Biochemist: How does a binder grip exposed strands where acidic and basic side chains sit beside a hydrophobic patch? That is the problem posed by PA4608, a cyclic diguanosine monophosphate-binding protein from Pseudomonas aeruginosa.

The target sequence is: MSDQHDERRRFHRIAFDADSEILQGERRWEVLLHDVSLHGILVGQPQDWNGDPQRPFEARLYLGLDVLIRMEISLAWARDGLLGFECQHIDLDSISHLRRLVELNLGDEELLERELALLVSAHDD

The starting nanobody is: QLQLVESGGGLVQAGGSMRLSCAASRNVIFGLMGWHRQAPGKQRELVAKIFFVRTYLADSVKGRFTISRDNTKNTVYLQMNSLKVEDTAVYYCAALDADDNETYWGQGTQVTVSS

A model of the two together, with the target as the first chain:
């Protein structure tokens, strides 16, 4: 895939600033967010990671004290101290926040709408 | 549902110290909590936040302020040292409760730094 194509759009600045955690049942792990997109998230593997890859997880991304993005995610791969998760479901409030974040990082509202449409068609049908 | 109660504000001389407390009505150990302030005629600004064991401090207060949490008391503290007149503001405690997806604010406590 080309590195310059719009489908690889990244939330670089927002990922750097987001306090992030992964949950499964009653277990919680603070994670370092490396990248977030409309398709999924990339995080650093936490020290005490023992998540069950056969069950879904929830990601919680905190953007300051007033914005929360929640995503239902599944573990897609684990390698080299990184965990790659695919987004399975994202609620309407979180989509609204993600849309705003993409708009702030991309500066292109039309591209944002296309990215959101792809996310909805992949997960909400 | 979540109630936040600030205490510890008041009048202090420049160069002095003061500790603010924010007591939460229930356990928010893994939530994001922090302090904002609003000076007269200015916008509310983030001063400090705490998430798990990680802390953030605004550049204007780094080296002078410290944020900490006592999970046994459901309380977050803002220790303010080397206070300046510019630190005069109403300080608000805030918590984002991820379970109900709501941000809760305290009523605020006035801090006045006199020269």
């Amino acid at each position: 895939m080309s590195d310059q194509h719009d489908e690889r759009r990244r939330f670089h600045r927002i990922a750097f600033d987001a306090d992030s955690e992964i949950l499964q049942g009653e277990r919680r792990w603070e994670v370092l967010l490396h990248d977030v997109s409309l398709h999924g998230i990339l995080v650093g593997q936490p020290q005490d990671w023992n998540g069950d890859p056969q069950r879904p997880f929830e990601a919680r991304l905190y953007l300051g004290l007033d914005v929360l993005i929640r995503m239902e995610i599944s573990l897609a791969w684990a390698r080299d101290g990184l965990l790659g998760f695919e987004c399975q479901h994202i609620d309407l409030d979180s989509i609204s926040h993600l849309r705003r974040l993409v708009e702030l990082n991309l500066g292109d509202e039309e591209l944002l709408e296309r990215e959101l449409a792809l996310l909805v068609s992949a997960h909400d049908d | 549902q979540l109630q936040l109660v600030e205490s510890g504000g008041g009048l202090v001389q420049a160069g002095g110290s003061m500790r603010l407390s924010c007591a939460a009505s229930r356990n928010v150990i893994f939530g994001l909590m922090g302090w904002h302030r609003q000076a007269p005629g200015k916008q509310r600004e983030l001063v400090a936040k705490i998430f798990f064991v990680r802390t953030y401090l605004a550049d204007s207060v780094k080296g002078r302020f410290t944020i900490s949490r006592d999970n046994t008391k459901n309380t977050v503290y803002l220790q303010m040292n080397s206070l300046k007149v510019e630190d005069t503001a109403v300080y608000y405690c805030a918590a984002l409760d991820a379970d109900d997806n709501e941000t809760y604010w305290g009523q605020g406590t006035q801090v006045t730094v006199s020269s």

Structural biologist: The structures and every shift in binding come from computation, not experiment. Numbering is sequential along each chain, with no antibody scheme.

Biochemist: What do F30N in CDR1 and A98G in CDR3 do to the starting nanobody?

Structural biologist: They bring a large predicted gain, making this the current lead. Binder N30 lies against target R28, as the phenylalanine does. Binder G98 trades alanine's contacts with target R60 and Y62 for a backbone hydrogen bond to target R70. Glycine's flexibility may permit that bond, but neither mutation can be credited separately.

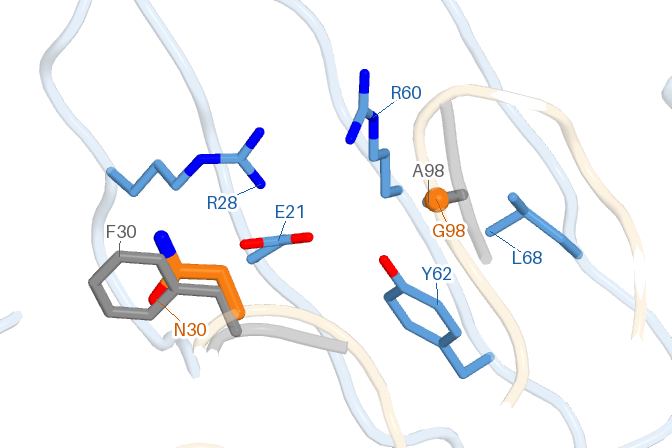
F30N and A98G, with old side chains in gray, new in orange, and target residues including R28, R60 and Y62 in blue. Dashes in these pictures mark polar contacts in a single prediction; the text follows the consensus of the predictions, so the two can differ.

Biochemist: Building on that, what about L32V in CDR1 with L96R in CDR3?

Structural biologist: The pair is predicted to destabilize the complex greatly and is dropped. Binder V32 keeps target Y62 and L65 but loses G64. Binder R96 also stays against those two residues while losing target V67, so the likely cost is placing a charge on a hydrophobic patch.

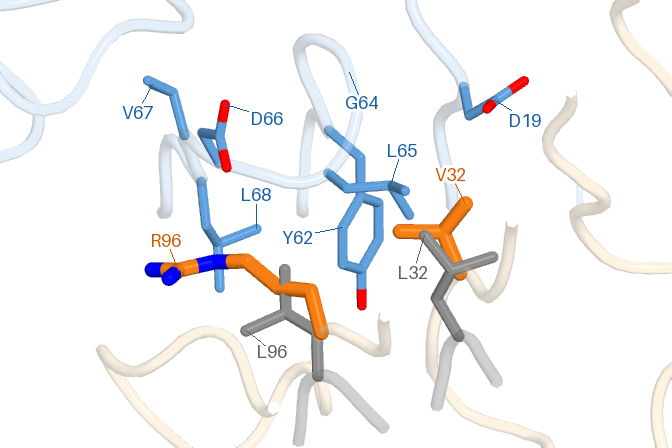
L32V and L96R beside target Y62 and residues G64 through L68.

Biochemist: And N30D alone?

Structural biologist: The prediction is essentially unchanged, so N30 stays. The aspartate leaves target R28 and only grazes target E21. A negative charge near an arginine does not guarantee a salt bridge.

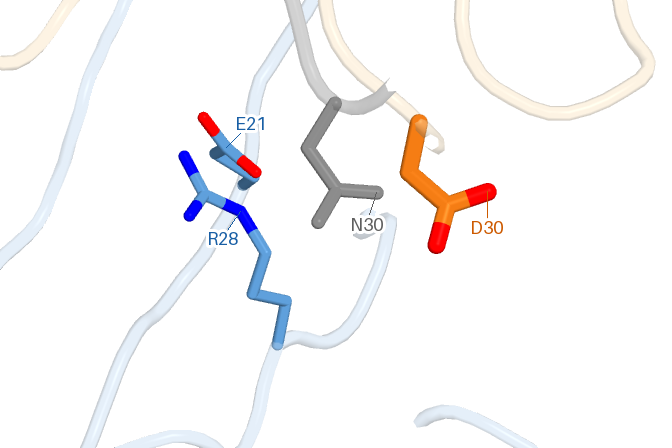
N30D with target E21 and R28.

Biochemist: How does a design with F52Y in CDR2 and L96W fare?

Structural biologist: It is strongly disfavored by the calculation. Binder Y52 adds a hydrogen bond to target E21, and binder W96 makes one to the backbone of target L65. However, position 96 loses target V67, and binder L32 loses target L65. The bulky indole may disturb the fit around that target loop.

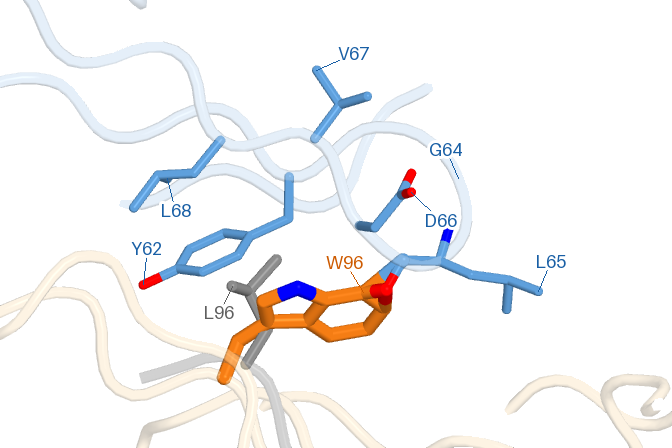
L96W among target Y62, G64, L65, D66, V67 and L68.

Biochemist: What if L32V comes with D100E in CDR3?

Structural biologist: That is expected to help slightly, and the design becomes the current lead. Valine again keeps target Y62 and L65, while binder L46, in the framework, now reaches target L65 and binder L96 adds target D66. Neither acid at position 100 has a lasting contact. The credit cannot be divided, but valine's acceptability here points to L96R as the earlier problem.

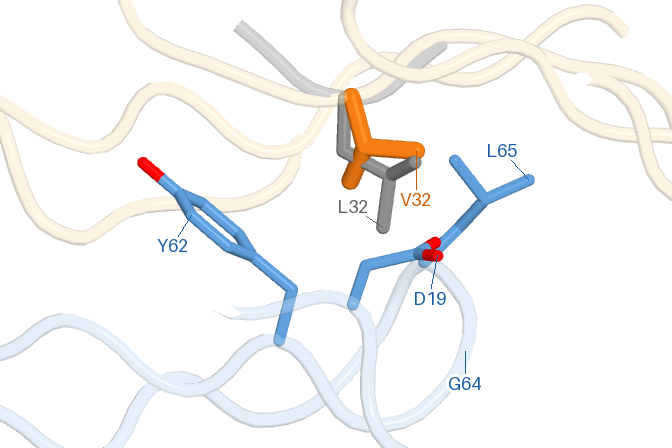
L32V near target Y62, G64 and L65, with the old binder superimposed on the new pose.

Biochemist: What comes of I29Q in CDR1 with N101Y in CDR3?

Structural biologist: A predicted loss, so neither is kept. Position 29 retains its backbone hydrogen bond to target R28. Binder N101 rests against target L68 and R70, whereas tyrosine leaves L68 and hydrogen bonds to target R70, D91 and S94. Meanwhile, binder N30 loses target R28, and binder G98 loses a backbone bond to target R60. Those losses may outweigh the new bonds.

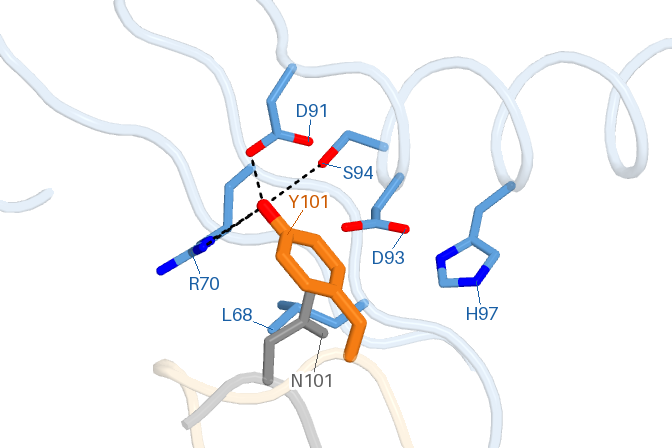
N101Y with target L68, R70, D91, D93, S94 and H97.

Biochemist: And F52Y together with N101G?

Structural biologist: The calculation is about neutral, and the current lead stands. Binder Y52 gains a hydrogen bond to target E21 but gives up target R28, and binder G101 merely brushes target L68 and R70. Either the effects cancel or both are small.

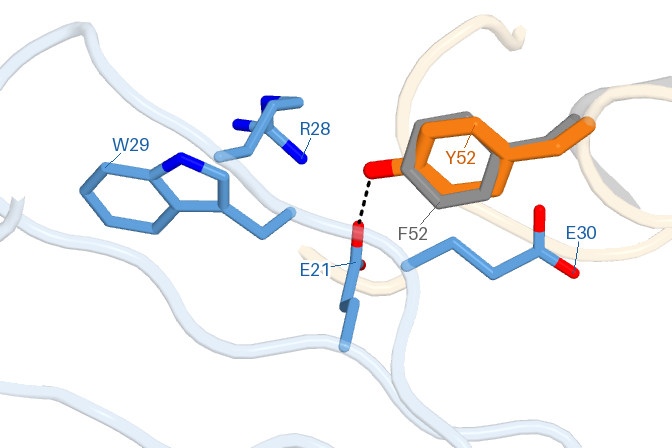
F52Y beside target E21, R28, W29 and E30.

Biochemist: How about R54I in CDR2 with N101A?

Structural biologist: This design is expected to hurt binding. Isoleucine still touches target E30 but cannot replace arginine's salt bridge, and alanine hardly reaches target L68 and R70. Since glycine seems tolerated at binder position 101, the missing salt bridge is the likelier cause.

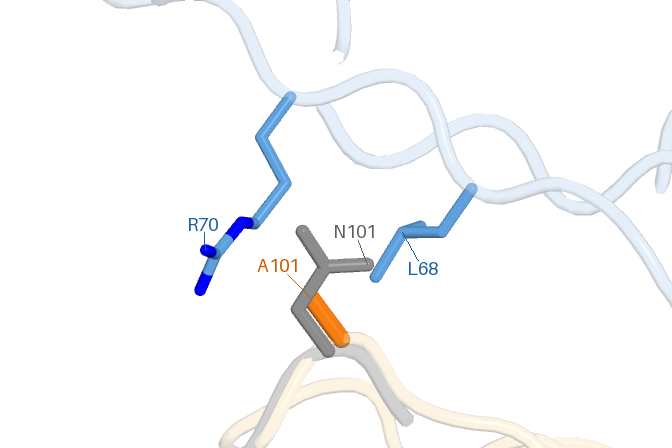
N101A with target L68 and R70.

Biochemist: What does E102R in CDR3 do?

Structural biologist: It is predicted to stabilize the complex slightly and joins the current lead. Neither side chain holds a persistent contact with the target, so the contacts do not explain it. A longer-range electrostatic effect is one possibility.

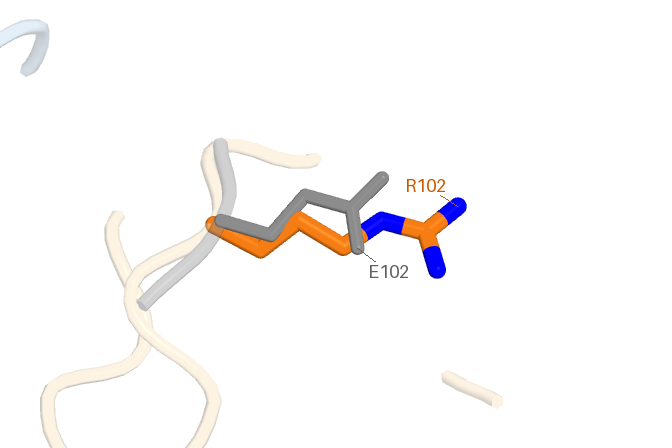
E102R, with no target residue near enough to be drawn.

Biochemist: And G31S in CDR1?

Structural biologist: The calculation disfavors it. Glycine lightly touches target R28 and Y62, while serine has no stable partner. Binder F51 also loses target S20, and binder F52 loses target E21. Perhaps even a small side chain here shifts how the neighboring loop sits.

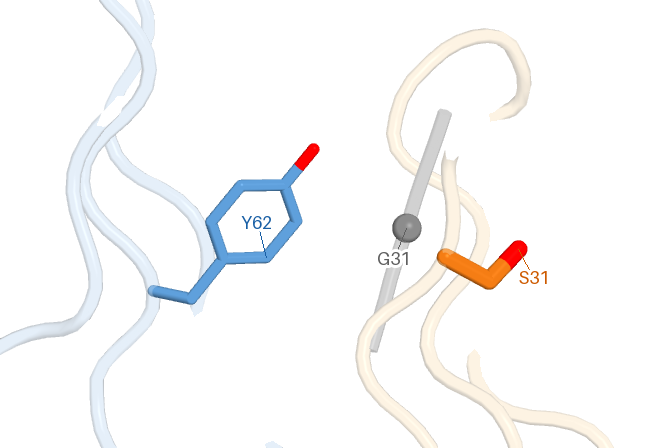
G31S near target Y62.

Biochemist: What happens with N101E?

Structural biologist: It is predicted to destabilize the complex. Glutamate keeps the contacts with target L68 and R70 and forms a salt bridge with the latter, but it also approaches target D91 and D93. Repulsion from those acids plausibly outweighs the attraction.

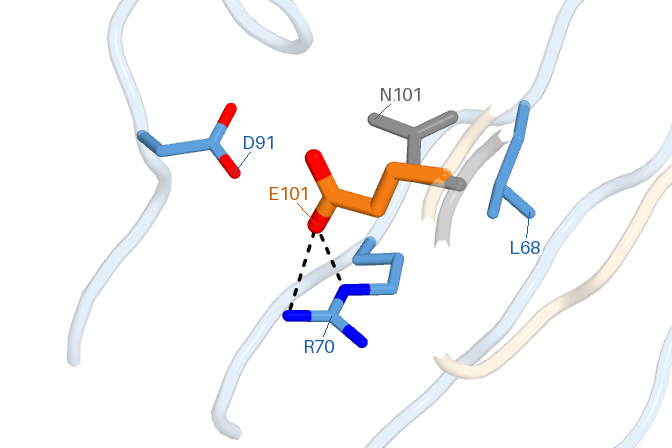
N101E with target L68, R70 and D91.

Biochemist: How do F52W and the CDR3 mutation D99W fare together?

Structural biologist: They give a large predicted loss. Binder W52 hydrogen bonds to target E21, but its neighbor F51 loses target E30. Binder W99 keeps the backbone bond to target R70 and lies against target L23 and R60, giving up aspartate's salt bridge with R60. Added bulk may be a poor substitute for that charge pair, though either mutation could be responsible.

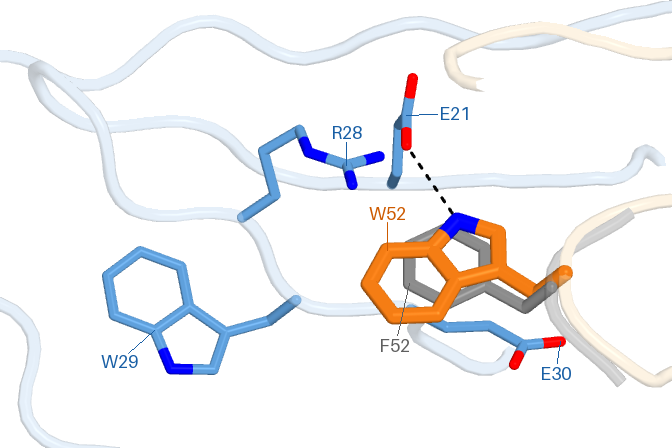
F52W among target E21, R28, W29 and E30.

Biochemist: What about N101M?

Structural biologist: Methionine is expected to hurt, so asparagine stays. It retains target L68 and R70 and also reaches target D91, so lost contacts are no explanation. A long nonpolar side chain may suit this charged neighborhood poorly.

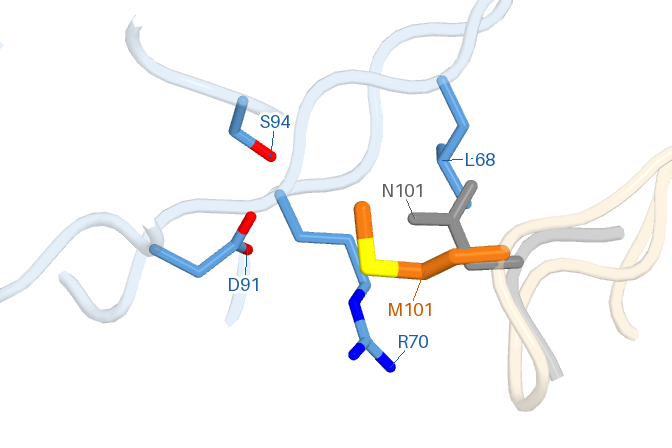
N101M with target L68, R70, D91 and S94.

Biochemist: And F52Y by itself?

Structural biologist: No appreciable change is predicted, and F52 stays. Tyrosine again exchanges contact with target R28 for a hydrogen bond to target E21, apparently an even trade. This suggests that N101G is also close to neutral in the earlier pair.

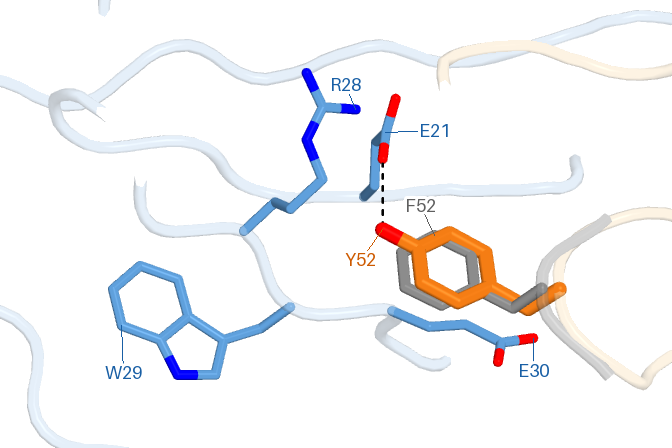
F52Y with target E21, R28, W29 and E30.

Biochemist: What if F51N in CDR2 accompanies D99W?

Structural biologist: That design is heavily disfavored by the calculation. It yields no reliable binding arrangement, so its contacts cannot be described. In the current lead, binder F51 spans target D19, S20, E21, E30 and Y62, and binder D99 pairs with target R60. Replacing both probably removes support from two loops at once.

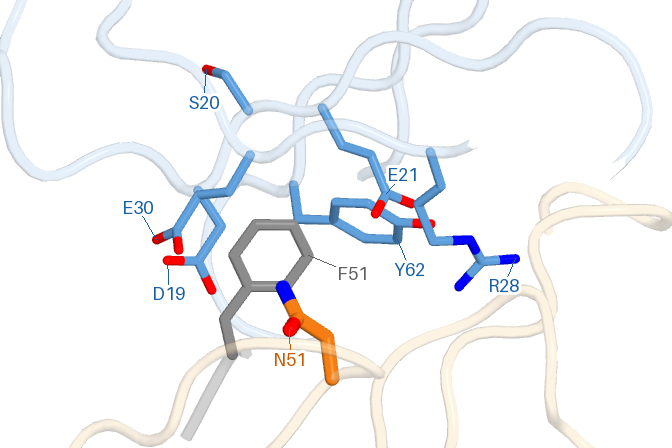
F51N with target D19, S20, E21, R28, E30 and Y62.

Biochemist: How does L96N come out?

Structural biologist: As a large predicted loss. Leucine covers target Y62, L65, D66, V67 and L68, while asparagine keeps only Y62. Taken with the arginine and tryptophan designs, this suggests that the patch needs both a nonpolar side chain and one of about leucine's shape.

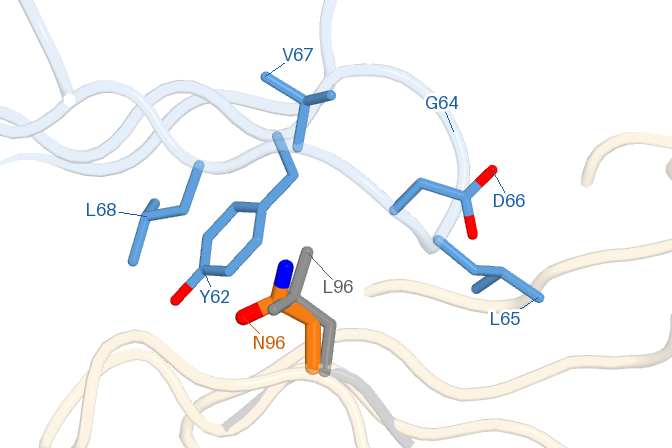
L96N beside target Y62 and residues G64 through L68.

Biochemist: And G31L with V53A in CDR2?

Structural biologist: The pair is predicted to destabilize the complex and is not kept. Binder L31 loses glycine's light contacts with target R28 and Y62, whereas position 53 just skims target E30 either way. As with G31S, binder F51 and F52 lose target S20 and E21, respectively, which casts suspicion on replacing the glycine.

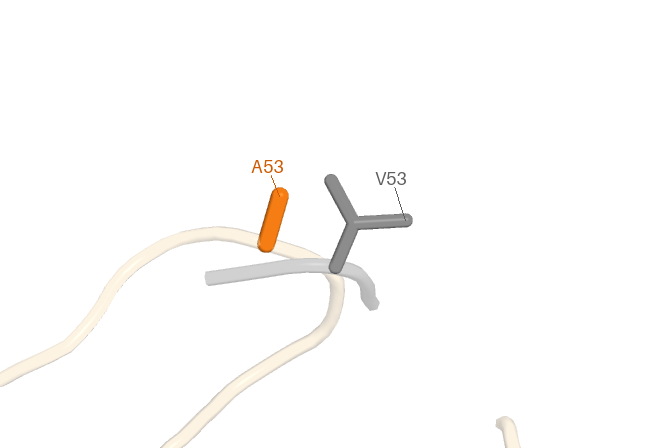
V53A, with no target residue close enough to be shown.

Biochemist: Which design is best overall?

Structural biologist: The one carrying F30N, L32V, A98G, D100E and E102R. It shows a large predicted gain over the start, and its interface is modelled with confidence.

Its sequence is: QLQLVESGGGLVQAGGSMRLSCAASRNVINGVMGWHRQAPGKQRELVAKIFFVRTYLADSVKGRFTISRDNTKNTVYLQMNSLKVEDTAVYYCAALDGDENRTYWGQGTQVTVSS

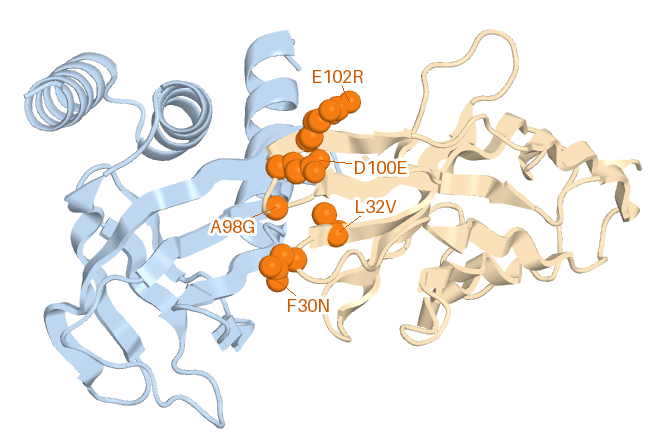
The whole final complex, with the target pale blue, the binder pale orange and side chains that differ from the start as orange spheres.

Biochemist: So what does this target want from a binder?

Structural biologist: The predictions favor a closely fitted nonpolar core flanked by matched charges. Binder L96 and V32 cover target Y62 and L65, with framework H36 and L46 also meeting that leucine. Binder F51 and F52 lay aromatic rings across the strands, and tyrosine serves about equally at 52. Binder K49, R54 and D99 pair with target D19, E30 and R60, respectively, although no single mutation isolates their worth.

The calculations also favor compact residues at several binder loop positions: glycine at 31, the combination of N30 and G98, which hydrogen bond to target arginines, and nothing larger than asparagine at 101. They argue against a polar, charged or oversized residue at 96, a side chain at 31, an acid reaching toward target D91 and D93, and designs that trade salt bridges for hydrophobic contact.